# Changes at the interface between a nanobody and Rpo11

The target is DNA-directed RNA polymerase subunit Rpo11 from Candidatus Micrarchaeota: MEVKVLAKEKNVLELELEGGDRSLAQVIAERLNQEKDVDFAAYKVDHPLVSDPRLYVRTKKGDPVKLVLDTLKEIKKEVADFRKQFVEISK

The starting binder is a 121-residue nanobody: QVQLVESGGGSVQAGGSLRLSCAASGVTLSTYDLGWFRQAPGKQREFVAAIGPRDGSTYYADSVKGRFTITRDNAKNTMYLQMDSLKPEDTAVYYCNALSTGEDSEDDDYWGQGTQVTVSS

Co-folded model of the target and the binder:
């Protein structure tokens, strides 16, 4: 998966996730929409069989890049916690 | 003086269609990120649709994908929202929004006054 920046401005970030899964774009957008500094976040896949997902973020204030990085950090923490619990199950 | 004026709201039965317009004066929308938002009574304002100035790329809330279409007509300085297959849960006041994309722009976040859409079952 490669991240392509389509737009990067003061309050706007638009990304294309080349080879990415649409579920990743969806989860990131859903988490961003819970943030008070985010005006909205949305994702799309124009052609589900052949197109890469896109993610759009518009902020009320704050750097949209930083907000995405913070969201990714939280997802990583949740996955790590799940993996830790799953190791116990695998015994 | 900048004004965004919504029109085209009204009452319609479920399964029907409406077309909202947002006409701008005092500002040229061609370089703006444009959007529609809605607010139902007792609920927070939610995102509906957006269209960017650069390549006409559009984004939709999951609840409206496949039913709503946002367009812009820069020559008329107007944005539209075509709403098809309307459901009672689409009932809300719909607001148009324009956000400046300029680096040195002050808070150029313009909002219309809203237009009521009512969908009855």
């Amino acid at each position: 998966m490669e991240v392509k920046v389509l737009a990067k401005e003061k309050n706007v970030l638009e990304l294309e996730l080349e080879g990415g899964d649409r579920s990743l774009a969806q989860v990131i957008a859903e988490r961003l929409n819970q943030e008070k500094d985010v005006d909205f976040a949305a994702y799309k896949v124009d052609h589900p069989l052949v197109s890469d997902p896109r993610l759009y973020v518009r902020t009320k204030k704050g750097d949209p890049v930083k907000l995405v990085l913070d969201t990714l950090k939280e997802i990583k923490k949740e996955v790590a916690d799940f993996r830790k619990q799953f190791v116990e199950i695998s015994k | 003086q900048v004004q965004l004026v919504e029109s085209g709201g009204g009452s319609v039965q479920a399964g029907g269609s409406l077309r909202l317009s947002c006409a701008a004066s005092g500002v040229t929308l061609s370089t703006y990120d444009l959007g529609w938002f809605r607010q139902a009574p007792g609920k927070q304002r939610e995102f509906v649709a957006a269209i960017g100035p650069r390549d006409g790329s559009t984004y939709y809330a999951d609840s409206v994908k496949g039913r709503f279409t946002i367009t812009r007509d820069n020559a008329k300085n107007t944005m539209y929202l075509q709403m098809d297959s309307l459901k009672p849960e689409d009932t809300a006041v719909y607001y148009c929004n324009a956000l400046s994309t300029g680096e040195d722009s002050e808070d150029d976040d313009y909002w219309g006054q809203g237009t009521q859409v009512t969908v009855s079952s």

Numbering is sequential along each chain, without an antibody scheme. All structures and binding effects described here are computed; none is measured.

The site lies mainly on the target's strands, where F40, A42, Y43 and Y56 offer packing surface among the charged E14, D39, K44, R54 and R58. A loop carrying K10 and N11 borders it. The nanobody approaches with its three CDRs and part of its framework. Each round changes the template, meaning the best design so far.

## 1. Y59->D

By the model's reckoning, Y59->D in CDR2 gives a weaker binder than the template. The tyrosine hydrogen-bonds to target E14 and lies against E14, A42, Y43, K44, R54 and Y56. The variant cannot be placed reliably, but a short acid would plausibly cover little of this patch and repel E14.

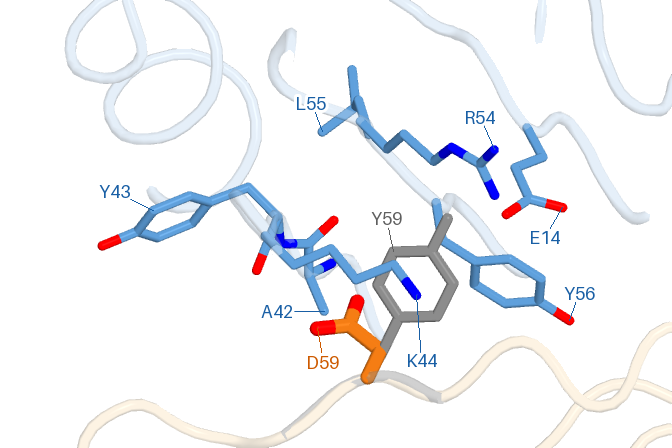
Y59->D laid onto the template's pose near target E14, Y43 and Y56, with the old side chain gray, the new one orange and target residues blue. Throughout, dashed lines are the polar contacts of just the one model drawn; only those that persist from model to model count as bonds in the text.

## 2. T58->S

With T58->S in CDR2, predicted binding stays put. Both residues hydrogen-bond to target K44 through the backbone, which may explain why threonine's methyl group is dispensable. The template keeps T58.

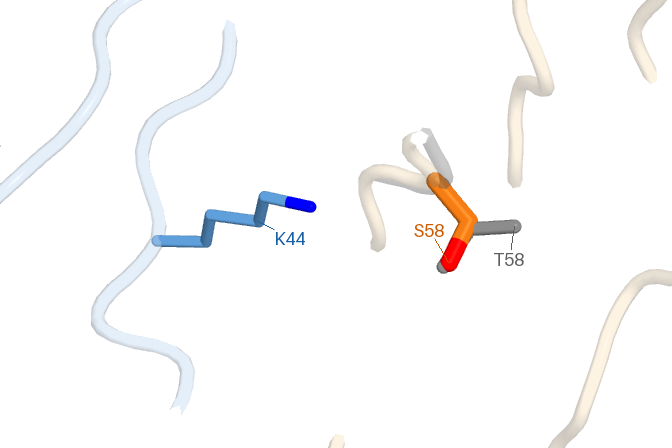
T58->S beside target K44.

## 3. L99->R

The L99->R variant, changed in CDR3, is predicted to bind far more tightly and becomes the template. Leucine only rests against target R58. Arginine keeps that contact, forms a salt bridge with D39, and hydrogen-bonds to N11 and the backbone of T59 and K60.

Elsewhere, binder T101 gains contact with target V12, while binder D55 loses its salt bridge to R54. The gains apparently outweigh both this loss and the positive charge of nearby R58.

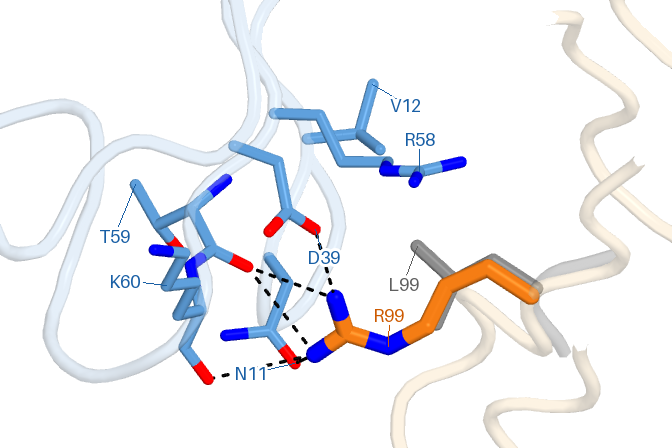
L99->R among target N11, D39, R58, T59 and K60.

## 4. Y59->R

If we introduce Y59->R, modelled binding becomes far looser. Arginine could in principle pair with target E14, but no dependable pose emerges. It probably replaces the ring's broad packing poorly while bringing positive charge near target K44 and R54.

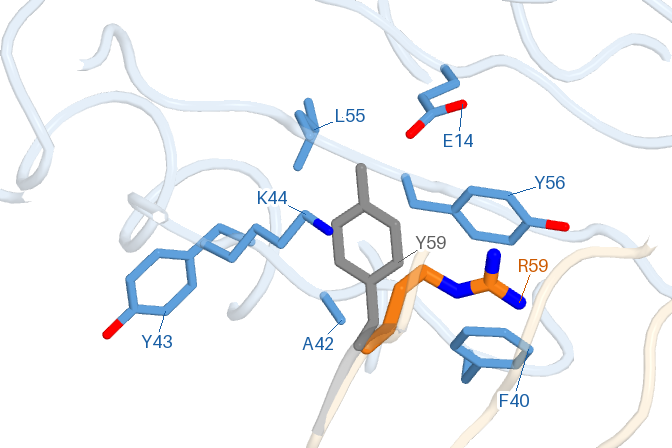
Y59->R laid onto the template's pose near target E14, K44 and Y56.

## 5. R99->K

R99->K is likely a wash, and R99 stays. Lysine rests against target N11 and R58 without arginine's salt bridge or hydrogen bonds. Binder K65 gains a hydrogen bond to target Y43, and binder D109 comes near the like-charged D39.

The contacts do not readily explain the tie. It suggests that a long, positive side chain matters more here than arginine's particular bonds.

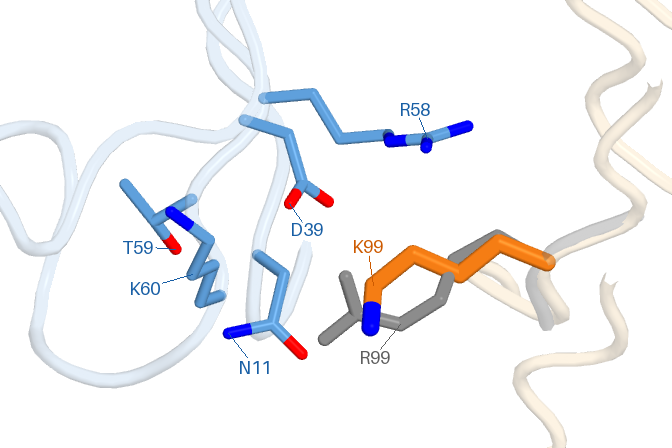
R99->K near target N11, D39 and R58.

## 6. Y59->D

Should the template, now carrying R99, acquire Y59->D, the complex is expected to be far less stable. The ring is gone and the binder again has no reliable placement. The contacts made by R99 seem unable to compensate.

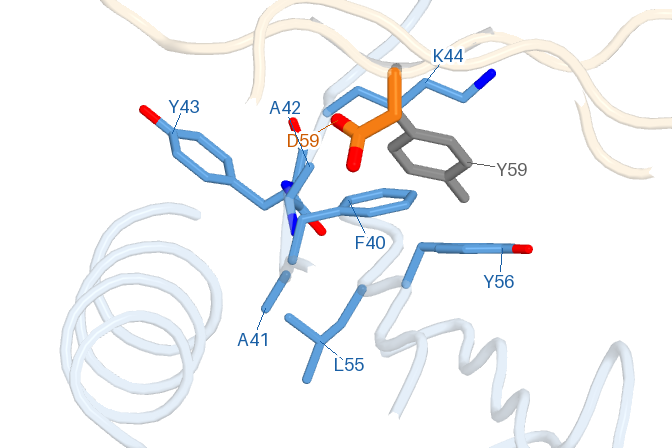
Y59->D laid onto the template's pose near target A42, Y43, K44 and Y56.

## 7. Y59->W

The model rates Y59->W a stronger binder, and the change is carried forward. Tryptophan touches every target residue that tyrosine does and also reaches L55. The hydrogen bond to E14 disappears, as does one from binder S57 to target K44. Broad aromatic coverage therefore appears more valuable here than the tyrosine hydroxyl.

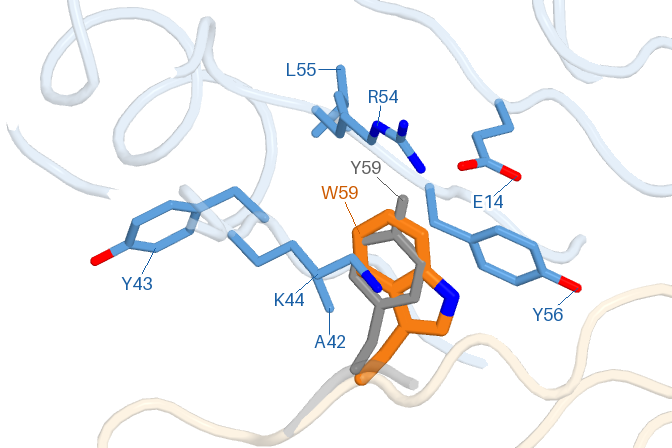
Y59->W against target E14, A42, Y43, K44, R54, L55 and Y56.

## 8. E106->D

Making E106->D in CDR3 leaves computed binding about where it is. Neither acid has a lasting contact with the target, so shortening the side chain presumably disturbs little. E106 stays.

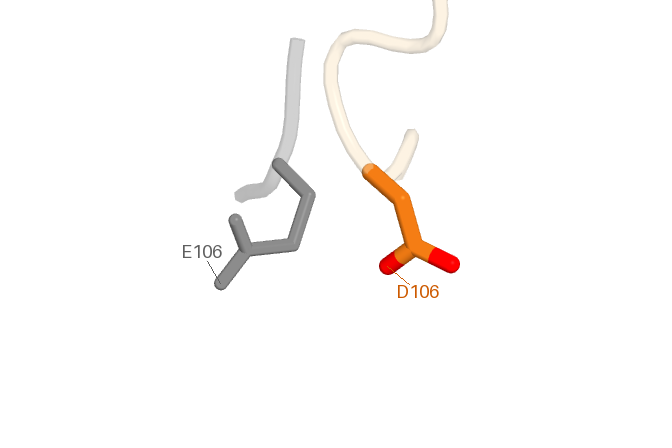
E106->D, with no target residue close enough to draw.

## 9. N97->R

The N97->R variant, changed in CDR3, is predicted to bind far less tightly. Asparagine hydrogen-bonds to target R58, whereas the arginine variant has no trustworthy pose. Crowding and repulsion from R58 are both plausible causes.

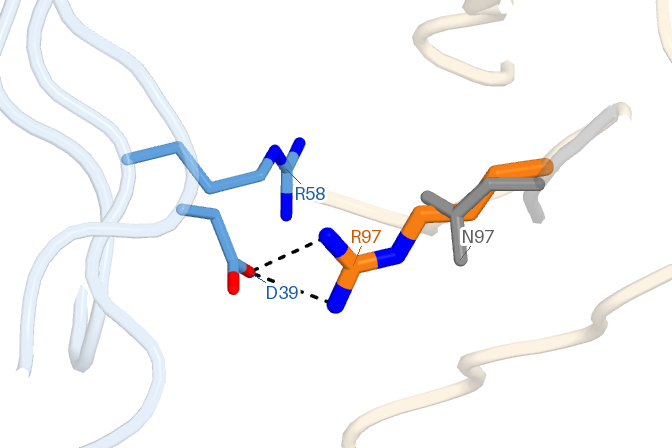
N97->R near target D39 and R58.

## 10. N97->Q

Introducing N97->Q loosens modelled binding. Glutamine retains the amide but loses the hydrogen bond to target R58 and only grazes D39. A new hydrogen bond from binder D62 to target Q26 does not make up the difference. The extra methylene probably carries the amide out of position.

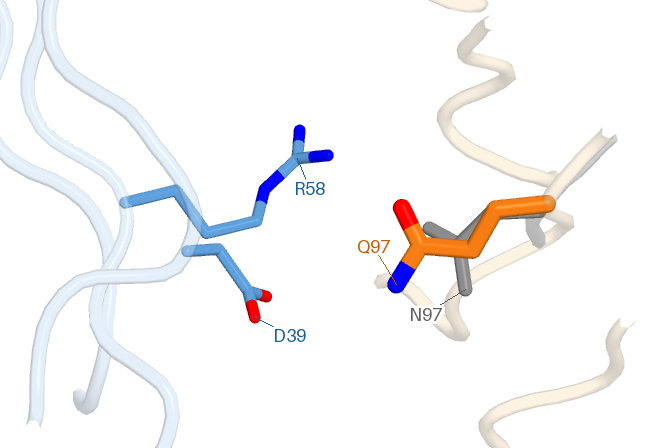
N97->Q near target D39 and R58.

## 11. N97->A

N97->A is likely a large setback. Alanine's side chain cannot hydrogen-bond to target R58, and the variant's placement is uncertain. Since a smaller residue also does badly, bulk alone cannot explain this position, which seems to need a polar group at asparagine's reach. The template keeps N97.

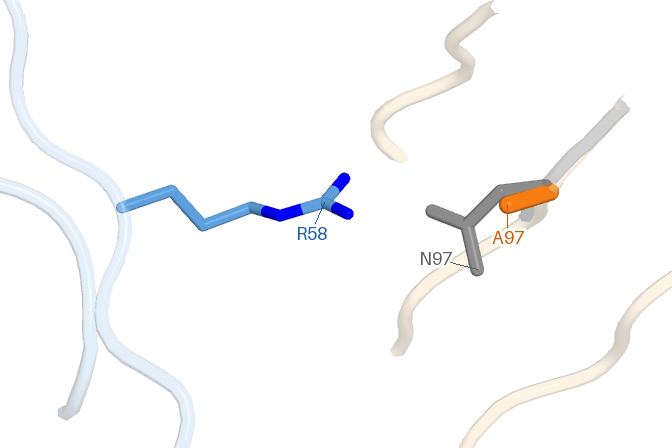
N97->A laid onto the template's pose beside target R58.

## 12. W59->I

Assuming the binder acquires W59->I, the predicted complex is far less stable. Tryptophan's wide contact with the target strands gives way to an unresolved binding mode. Hydrophobicity alone appears insufficient, perhaps because a short, branched side chain cannot spread over the surface as a flat ring does.

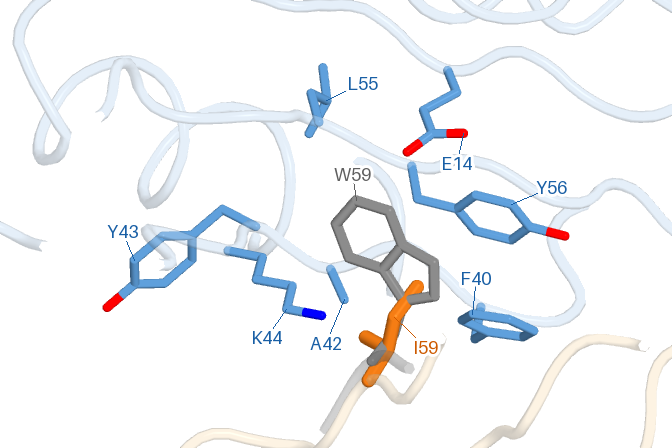
W59->I near target E14, A42, Y43, K44 and Y56.

## 13. G102->T

By the model's estimate, G102->T in CDR3 binds about as well as the template. Both residues merely brush target E9 and K10. Binder D33 gains a salt bridge to target R58 without evident net benefit, and G102 stays.

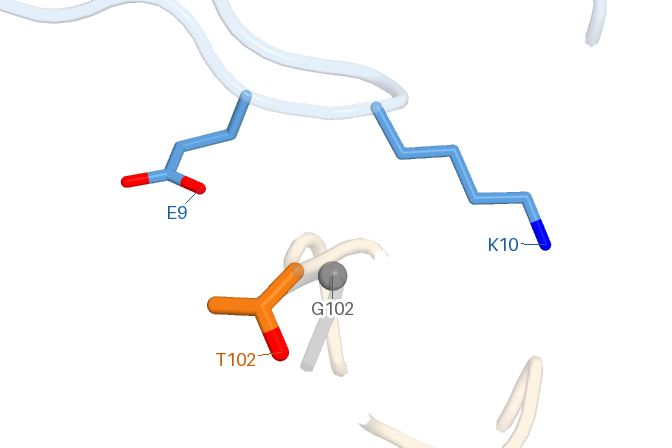
G102->T beside target E9 and K10.

## 14. G52->T

With G52->T in CDR2, predicted binding goes up, and the variant becomes the template. Glycine makes no persistent contact, whereas threonine settles against target Y56. In CDR1, binder D33 also gains packing, a backbone hydrogen bond and a salt bridge with target R58.

Threonine may fill a gap and help seat the neighbouring loop. The salt bridge alone is an unlikely explanation, because it also appears with G102->T.

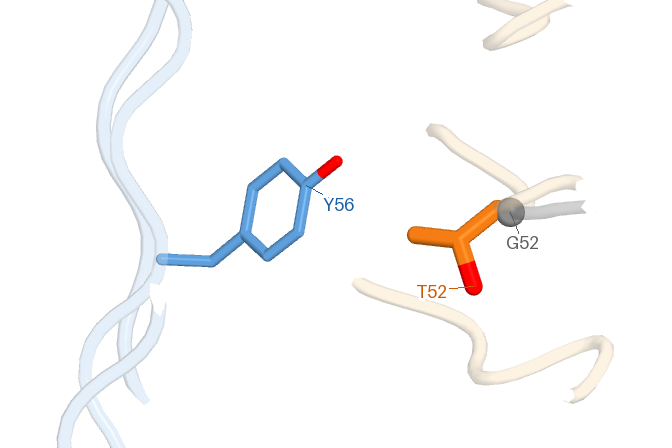
G52->T beside target Y56.

## 15. E106->D

On the template carrying T52, the E106->D variant is computed to bind about as tightly. Neither side chain engages the target steadily, and the change is not adopted.

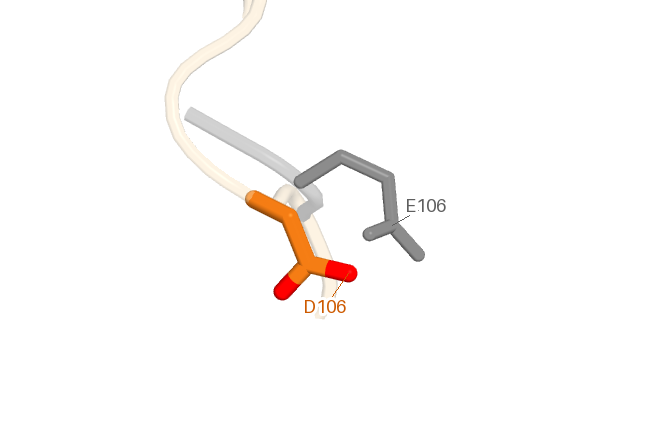
E106->D, with no target residue within drawing distance.

## 16. W59->D

If we introduce W59->D, the expected result is far looser binding. The indole's packing is removed and no convincing pose remains. As when it replaces tyrosine, aspartate is probably too small for this patch and poorly suited to target E14. W59 stays.

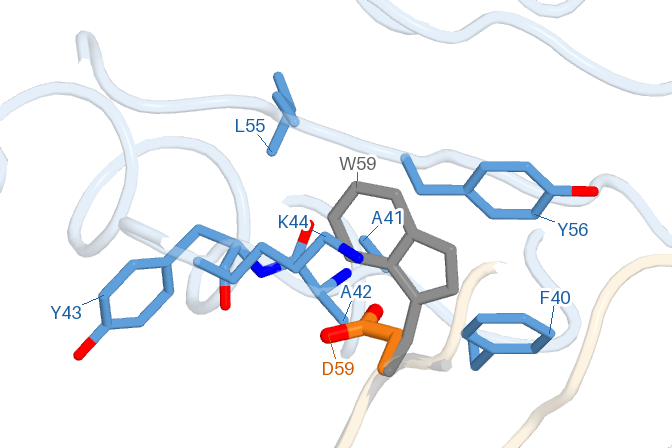
W59->D laid onto the template's pose near target A42, Y43, K44 and Y56.

## The final design and what the target favors

The best design carries G52->T/Y59->W/L99->R and is predicted, with a confidently modelled interface, to bind far better than the start: QVQLVESGGGSVQAGGSLRLSCAASGVTLSTYDLGWFRQAPGKQREFVAAITPRDGSTWYADSVKGRFTITRDNAKNTMYLQMDSLKPEDTAVYYCNARSTGEDSEDDDYWGQGTQVTVSS

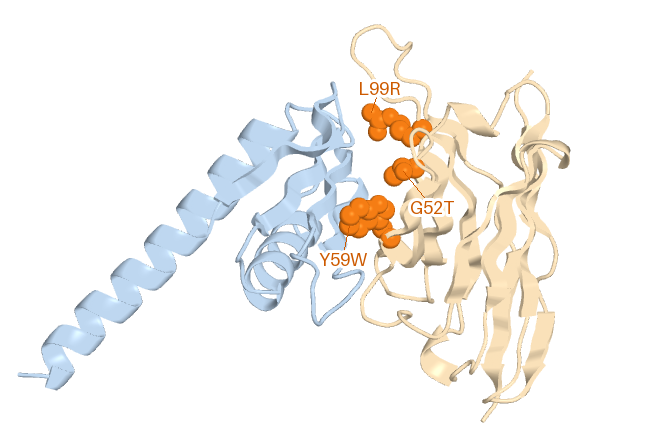
The final complex, with the target pale blue, the binder pale orange and the side chains of G52->T/Y59->W/L99->R as orange spheres.

The predictions favor a large aromatic residue at binder position 59, tryptophan ahead of tyrosine, spread across the target strands around A42, Y43 and Y56. Threonine at 52 adds packing against Y56. Around target R58, they favor asparagine at 97 and a long, positive side chain at 99, where arginine and lysine do about equally well.

Binder D33 also engages Y56 and R58, and binder F47 and A50 cover target F40, though these positions are untested. The changes tried at 58, 102 and 106 make little difference. The models argue against aspartate, arginine or isoleucine at 59, and against arginine, alanine or even the closely related glutamine at 97.